# Antibody mutations at the interface with a HicA family toxin

The target is a type II toxin-antitoxin system HicA family toxin from Alphaproteobacteria.

Target sequence: MSHHNKKVLEAIFAHPLGSNIDFKDVEHALASYGVAVEEKAANKVSLSKDGRSVIVHRPHQHTLPKDEVATIRGFLIDCGITPEKAA

Starting Fv, numbered sequentially along each chain: VH: QVQLVESGGGLVQPGGSLRLSCAASGLISKYSSENWVRQAPGKGLEWVSVISALGIISYADSVKGRFTISRHNSKNTLYLEMNSLRPEDTAVYYCARFYYYGGTLKSVWGQGTTVTVSS VL: DIQLTQSPSSLSASVGDRVTITCQASQDISDNLNWYQQKPGKAPKLLIYDASKLQTGVPSRFSASGSGTDFTFTISSLQPEDIATYYCQHEDSSGDVRWTFGGGTKVEIK

The predicted pose of the binder on its target:
Amino acid sequence: MSHHNKKVLEAIFAHPLGSNIDFKDVEHALASYGVAVEEKAANKVSLSKDGRSVIVHRPHQHTLPKDEVATIRGFLIDCGITPEKAA
Amino acid sequence: QVQLVESGGGLVQPGGSLRLSCAASGLISKYSSENWVRQAPGKGLEWVSVISALGIISYADSVKGRFTISRHNSKNTLYLEMNSLRPEDTAVYYCARFYYYGGTLKSVWGQGTTVTVSS
Amino acid sequence: DIQLTQSPSSLSASVGDRVTITCQASQDISDNLNWYQQKPGKAPKLLIYDASKLQTGVPSRFSASGSGTDFTFTISSLQPEDIATYYCQHEDSSGDVRWTFGGGTKVEIK
């Protein structure tokens, strides 16, 4: 549960980025860290916290492209969410 | 500021062994990859081995079975154990760490340590 | 395994000249290509990552573009401090992690 969500968060930050980061897992992990996850349109997902927001696209193959992961990583840093703090 | 310092290079005969060390100083991302890259005299860069942030270990075909990469997490030290050394292993050996800072890729390299394999 | 072919292997140019280096991958690698500068006796320095993104502190005369198999690195106005060997590099993390360097391009001033 929280162990899995922390593993997902670690994978978002890990170099090199793996090719197997599942977007559903990311949605659940981010929600557990207080990120509001909202479907805005078909394949558009809003991530928001503390007055900050970004839009990412839901992948066809459920695995996130690296540019979307980089967007999420930047958003998480701006929100103060990192694997070190997520204990 | 992160700095990497390699050590353990030297002169060794063919068939010999050496262990290289790469000590890191400063605050280091846990989520970095750790690499060995070598450069033979007058030649280009050749990747040797990696430990990824998630623990995947890989080797170049030219060293597989002879070299072992490892790390000591509590000492922030990366190692390369080199066995059955050959003259073609003669090179400057660099350690390098790569990590993400937000959307940016960062790299840190050491100064290199020289390995010479000759009779 | 993925191979990178860099061209040319060496070049000489005058200060102020535009310098262009190419890198060709043996298969589609999307934008997963980096560019490094190595000055004599020094470790490599990352200049450009993800095909076109400049590293912090890198002068704007350096740029790069490309995707798929064909990549280009450009110095818009060559400076004396740009004497170095330049390398393209790919990280393959789709399975086992493997890295590949191009053969390098030595840049000299006439």
């Amino acid at each position: 549960m929280s162990h899995h969500n922390k593993k997902v968060l670690e994978a978002i930050f890990a170099h090199p980025l793996g090719s197997n980061i599942d977007f559903k897992d990311v949605e659940h992990a981010l929600a557990s860290y207080g990120v509001a996850v909202e479907e805005k349109a078909a394949n558009k997902v809003s991530l928001s916290k503390d007055g900050r927001s970004v839009i990412v696209h839901r992948p066809h193959q459920h695995t996130l492209p690296k540019d979307e992961v980089a967007t999420i990583r930047g958003f998480l840093i701006d929100c103060g969410i990192t694997p070190e703090k997520a204990a | 500021q992160v700095q990497l310092v390699e050590s353990g290079g030297g002169l060794v005969q063919p068939g010999g062994s050496l262990r290289l060390s790469c000590a890191a100083s400063g605050l280091i991302s846990k989520y970095s990859s750790e690499n060995w890259v070598r450069q033979a005299p007058g030649k280009g860069l050749e990747w040797v081995s990696v430990i990824s942030a998630l623990g995947i270990i890989s080797y170049a075909d030219s060293v597989k079975g002879r070299f072992t990469i490892s790390r000591h997490n509590s000492k922030n030290t990366l190692y390369l154990e080199m066995n059955s050394l050959r003259p073609e292993d003669t090179a400057v050996y660099y350690c390098a760490r790569f990590y993400y800072y937000g959307g940016t890729l960062k790299s840190v390299w050491g100064q290199g340590t020289t390995v010479t394999v000759s009779s | 395994d993925i191979q990178l072919t860099q061209s040319p292997s060496s070049l000489s140019a005058s200060v102020g000249d535009r310098v262009t280096i190419t890198c060709q991958a043996s298969q589609d690698i999307s934008d997963n290509l980096n560019w490094y500068q190595q000055k004599p006796g020094k470790a490599p320095k990352l200049l450009i990552y993800d095909a076109s993104k400049l590293q912090t502190g890198v002068p704007s005369r350096f740029s790069a573009s490309g995707s798929g198999t064909d990549f280009t690195f450009t110095i818009s106005s060559l400076q004396p401090e740009d004497i170095a060997t330049y390398y393209c590099q790919h990280e393959d993390s789709s399975g086992d992690v493997r890295w590949t360097f191009g053969g390098g391009t030595k840049v000299e001033i006439k």

All structures and binding outcomes here are computed predictions, with no affinity measurements to support them.

## CDR-L3 and CDR-H3

Design 1 introduces light S93→D in CDR-L3 and ranks far worse than the starting Fv, which remains the current lead. The serine rests against target P16 and hydrogen-bonds to the backbone of target L17. The mutant cannot be placed reliably, so its contacts are unknown, but a carboxylate may be a poor substitute for a neutral hydroxyl beside this loop.

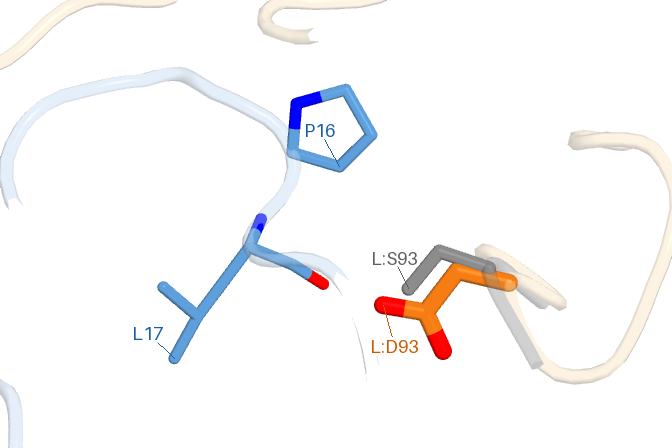
Light S93→D is laid onto the earlier pose near target P16 and L17, with the old side chain gray, the new one orange and target residues blue. In every panel, a dashed line is a polar contact in that particular model; the description keeps to bonds found in a majority of the models.

Design 2 combines heavy G103→P / light G95→D and is predicted to boost binding. In CDR-H3, the glycine only grazes target A70 and R73, whereas proline settles against A70. Light position 95 makes no lasting contact before or after, and heavy Y31 loses its packing with target F13. Proline may add nonpolar surface and stiffen the loop, although its effect is not isolated. Both mutations enter the current lead.

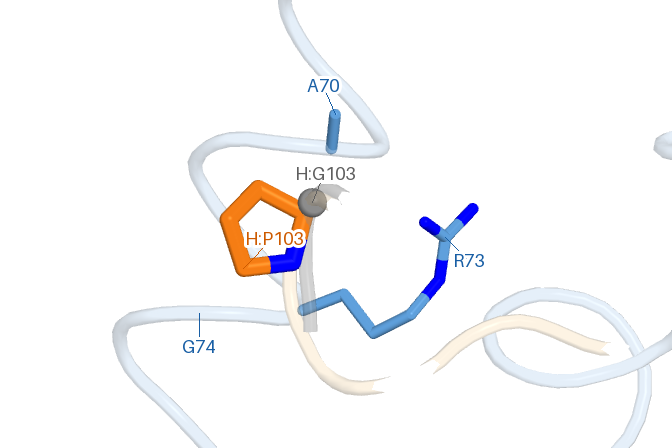
Heavy G103→P is shown with target A70, R73 and G74.

Design 3 carries heavy Y100→E / Y101→L / G102→E, and predicted binding is far weaker. In the current lead, heavy Y100 lies against target A14, H15, L17 and R73 and hydrogen-bonds to the L17 backbone. Heavy G102 bonds to R73 through its own backbone, while heavy Y101 has no stable contact. Glutamates might seem suited to a nearby arginine, yet no dependable complex emerges, plausibly because the Y100 ring is lost.

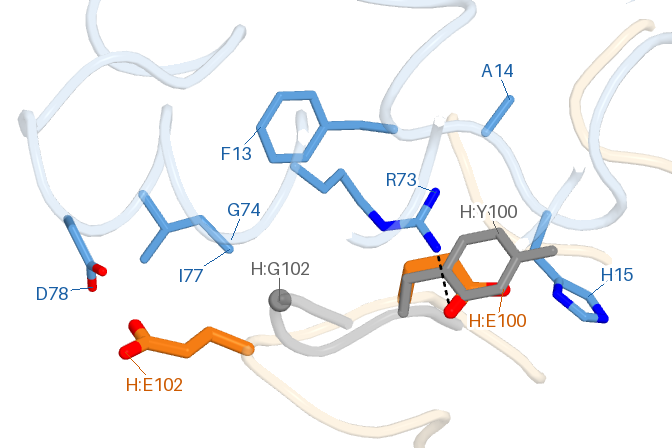
Heavy Y100→E / G102→E appear with target F13, A14, H15, R73, G74, I77 and D78.

Design 4, heavy Y99→N / P103→G, is expected to hurt considerably. Heavy position 99 only brushes target H15 with either side chain, while the return to glycine leaves just glancing contact with target A70 and R73. Lost packing may contribute, and the tyrosine may also support the shape of CDR-H3.

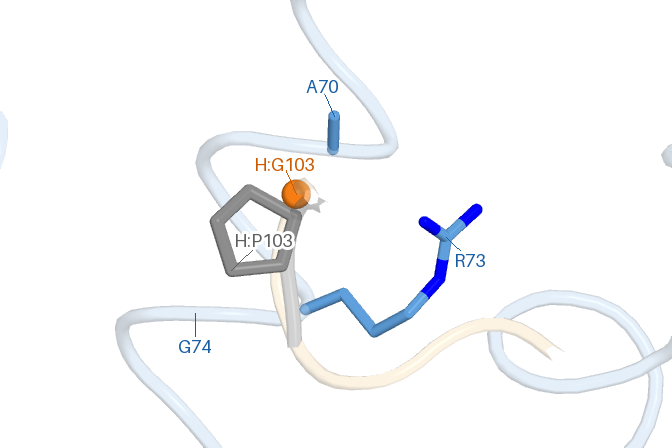
Heavy P103→G is drawn beside target A70, R73 and G74.

With heavy F98→T / P103→H, design 5 ranks far below the current lead. The original residues pack against target H15 and A70, respectively, and the mutant has no trustworthy binding geometry. Threonine probably cannot cover the H15 ring as phenylalanine does, but either mutation could be responsible.

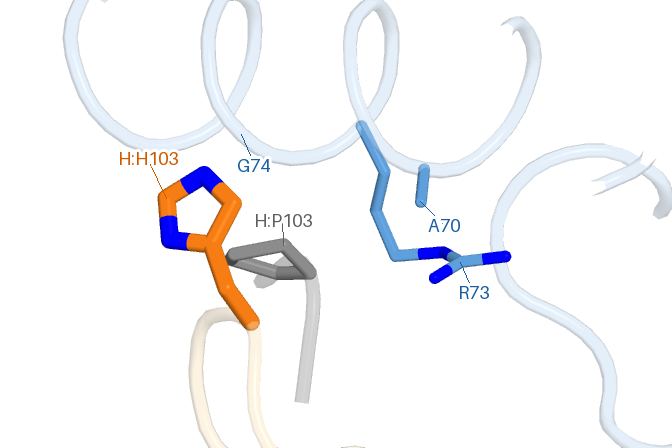
Heavy P103→H is shown near target A70, R73 and G74.

## The light-chain surface

Design 6 makes light D50→E / S93→N and is predicted to be harmless, with no gain to displace the current lead. In CDR-L2, glutamate still lies against target K66 and near the like-charged target D67, but lacks the aspartate's salt bridge to K66. Light S93 only skims target L17 and S19 in this lead, and asparagine skims S19 alone. The contrast with design 1 suggests that position 93 accepts a neutral amide more readily than an acid.

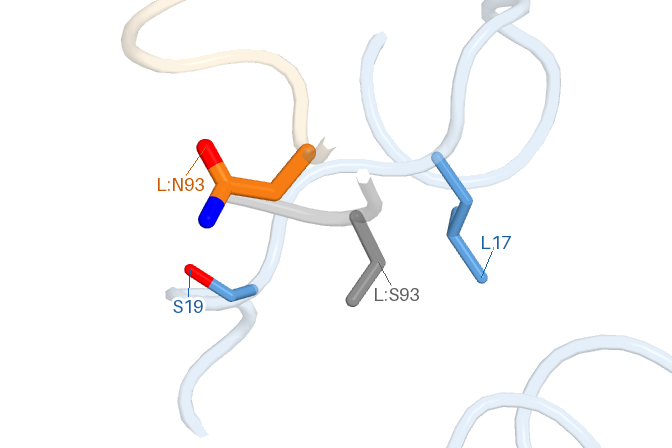
Light S93→N appears with target L17 and S19.

Design 7 introduces light W99→Y, which is predicted to be helpful and joins the current lead. The CDR-L3 tryptophan has no persistent target contact, whereas tyrosine lightly touches target H15 and P16. Heavy Y31 regains its packing with target F13, and heavy L105 loses its packing with H15. Because the new contacts are faint, the smaller ring may act by letting its neighbours fit better.

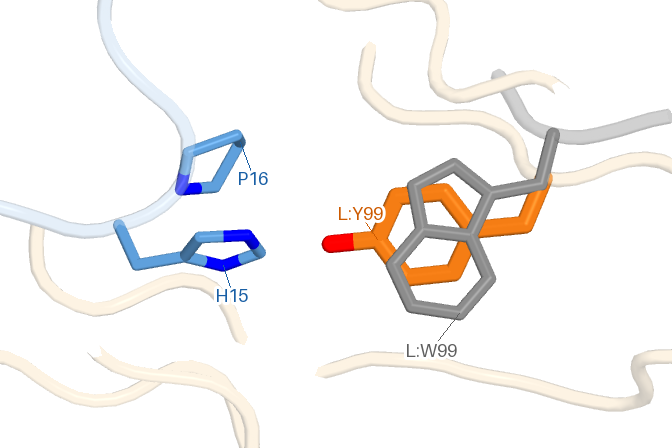
Light W99→Y is drawn with target H15 and P16.

## Around target H15 and P16

Design 8 pairs heavy S33→Y / F98→I and is predicted to diminish binding sharply. Both original residues press against target H15, and S33, in CDR-H1, also hydrogen-bonds to it. The mutant's placement is uncertain. Tyrosine may crowd the histidine, while isoleucine takes away an aromatic face.

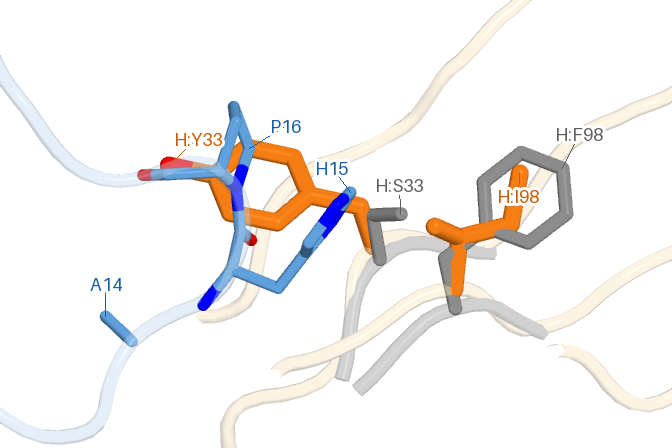
Heavy S33→Y / F98→I are laid onto the earlier pose with target A14, H15 and P16.

In design 9, heavy S33→Q alone ranks far worse than the current lead. No reliable complex shows what becomes of the serine's hydrogen bond and packing with target H15. Glutamine can also form hydrogen bonds, so the likely problem is its length, consistent with a site too tight for tyrosine.

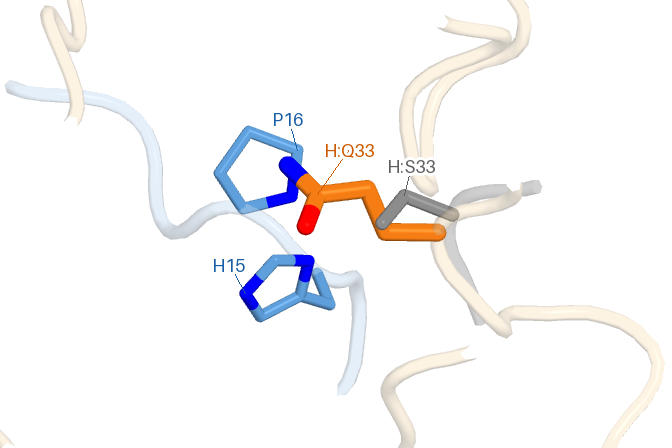
Heavy S33→Q is laid onto the earlier pose beside target H15 and P16.

Design 10 carries light V97→Y in CDR-L3, and predicted binding is weaker. Both side chains lie against target P16. Heavy S52 gains packing with that proline while light E91 loses it, suggesting that the larger ring shifts the fit around P16 unfavorably.

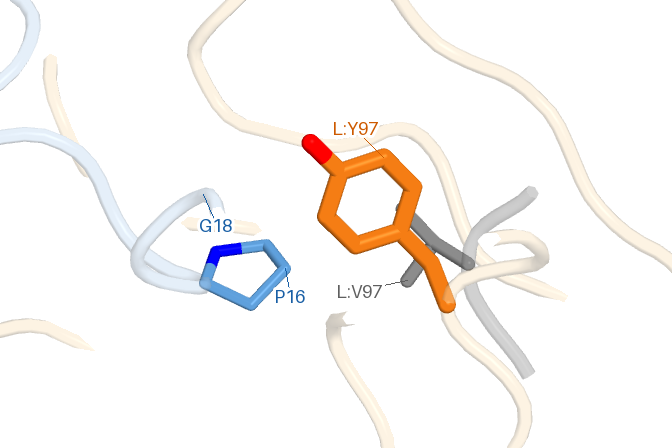
Light V97→Y is shown with target P16 and G18.

Design 11, heavy S58→N, leaves predicted binding about the same and is not retained. Neither side chain at this CDR-H2 position engages the target consistently.

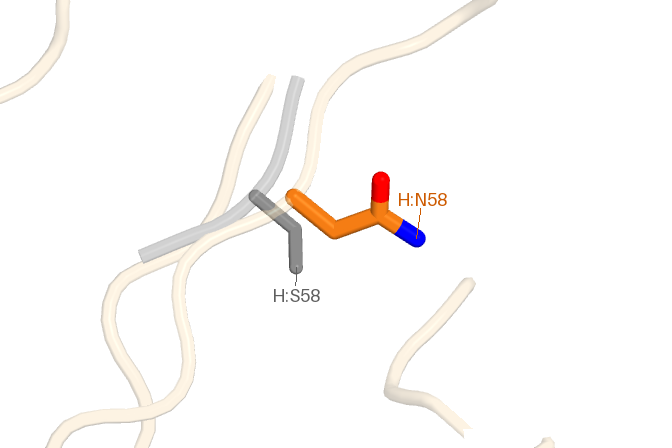
Heavy S58→N is shown with no target residue near enough to draw.

Design 12 combines heavy S29→N / heavy I56→T / light Y99→F and ranks better, becoming the current lead. The heavy positions, in CDR-H1 and CDR-H2, form no regular target contact before or after. Light F99 keeps a faint touch on target H15 but not P16. Packing is also lost between heavy Y31 and target E84, and between light E91 and P16. These contacts do not explain the gain, and no single mutation can be credited.

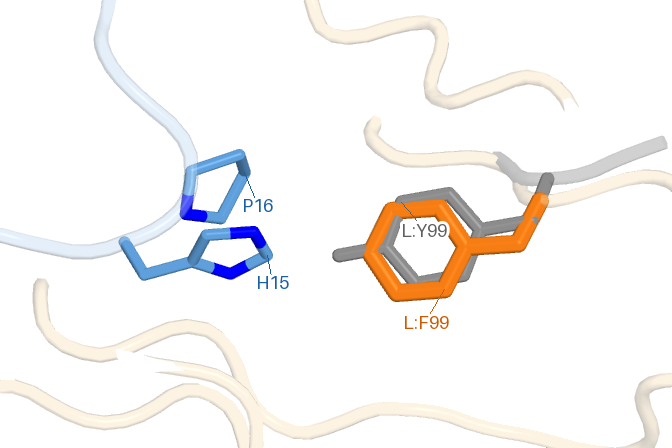
Light Y99→F appears beside target H15 and P16.

Design 13 makes heavy F98→T / heavy Y99→N / light S93→W and is predicted to be very harmful. In the current lead, heavy F98 lies against target H15 and heavy Y99 grazes it, while light S93 meets target P16 and bonds to the L17 backbone. The mutant cannot be positioned with confidence. Removing aromatic rings near H15 and adding bulk near P16 could each disturb recognition of this loop.

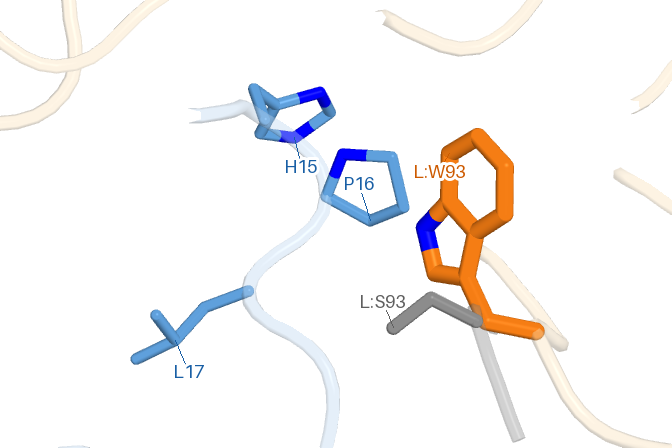
Light S93→W is drawn with target H15, P16 and L17.

## CDR-H3 and its neighbouring loops

Design 14, heavy G102→W / P103→H, is expected to hurt. Tryptophan keeps the backbone hydrogen bond to target R73 and adds packing with target I77 and D78. Histidine trades the proline's packing against target A70 for a hydrogen bond to that residue's backbone. The added contacts may not compensate for losing a loop shape favored by glycine and proline.

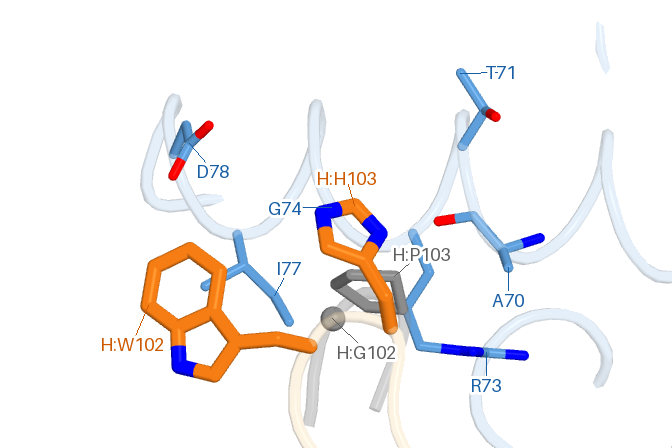
Heavy G102→W / P103→H appear with target A70, T71, R73, G74, I77 and D78.

For design 15, heavy N29→Y / S52→Y / P103→L, predicted binding is much weaker. Heavy position 29 still makes no stable contact, the new CDR-H2 tyrosine packs against target P16 where serine only grazed H15 and P16, and leucine maintains contact with target A70. Heavy L54 and light E91 gain packing with target A11 and H15, respectively. However, heavy Y100 loses its bond to the target L17 backbone, and light V97 loses its packing with P16. Bulk at heavy position 52 may displace these interactions, though the mutations are not separated.

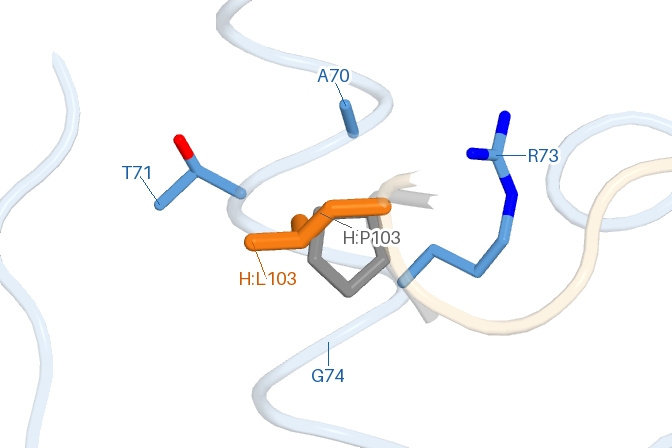
Heavy P103→L is shown with target A70, T71, R73 and G74.

Design 16 introduces heavy Y100→Q and is predicted to diminish binding greatly. Glutamine retains packing with target R73 but loses it with A14, H15 and L17, along with the hydrogen bond to the L17 backbone. This single mutation points to the tyrosine's ring and hydroxyl as an important link across the target's loop and helix.

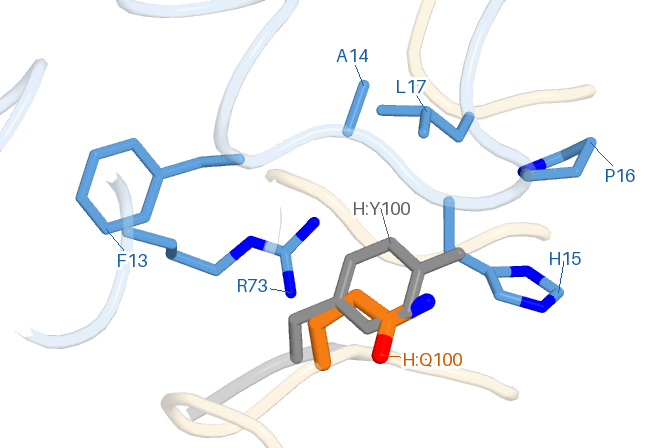
Heavy Y100→Q is drawn with target F13, A14, H15, P16, L17 and R73.

Design 17 pairs heavy S32→N / light F99→L and ranks worse than the current lead. The CDR-H1 position brushes target H15 with either residue, while leucine loses the phenylalanine's faint H15 contact. These small differences explain little, though an aromatic ring at light position 99 may help shape the site.

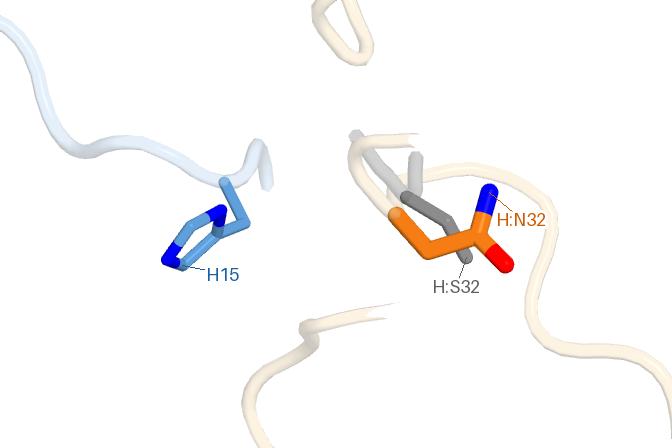
Heavy S32→N is shown beside target H15.

## The interface as a whole

Design 12 is the best overall, with predicted binding far stronger than that of the starting Fv. It carries heavy S29→N / I56→T / G103→P and light G95→D / W99→F, and its interface is modelled with confidence.

Final sequence: VH: QVQLVESGGGLVQPGGSLRLSCAASGLINKYSSENWVRQAPGKGLEWVSVISALGTISYADSVKGRFTISRHNSKNTLYLEMNSLRPEDTAVYYCARFYYYGPTLKSVWGQGTTVTVSS VL: DIQLTQSPSSLSASVGDRVTITCQASQDISDNLNWYQQKPGKAPKLLIYDASKLQTGVPSRFSASGSGTDFTFTISSLQPEDIATYYCQHEDSSDDVRFTFGGGTKVEIK

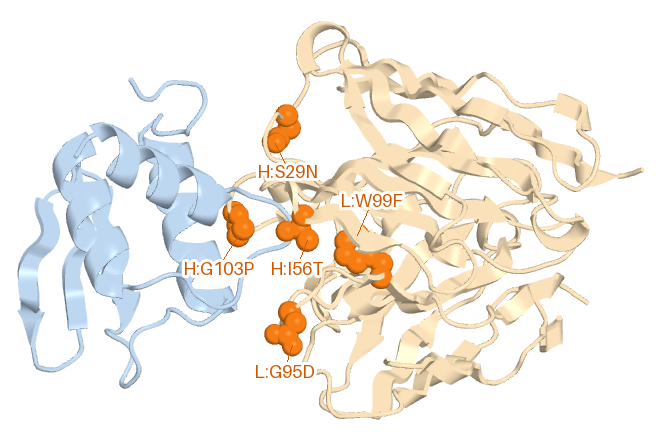
The final complex shows the target in pale blue, the binder in pale orange and side chains that differ from the start as orange spheres.

The predictions favor a binder that closely surrounds target H15. That means a small hydrogen-bonding serine at heavy 33, tyrosine at heavy 100 and probably an aromatic at heavy 98, which is only mutated in combination. Backbone hydrogen bonds from heavy Y31 and A53 and a hydrogen bond from light E91 complete the modelled site. Near target P16, the preferred residues are valine at light 97, a small neutral polar side chain at light 93, and a single aromatic ring at light 99.

Against target A70 and R73, the predictions favor keeping heavy G102 and P103. Light D31 and D50 pair with target K66, and light K53 with target D67, although the D50 salt bridge appears dispensable. The changes to avoid are enlarging heavy 33, removing the aromatics at heavy 98 to 100, placing an acid at light 93 and crowding target P16 with large rings, even where they add contacts.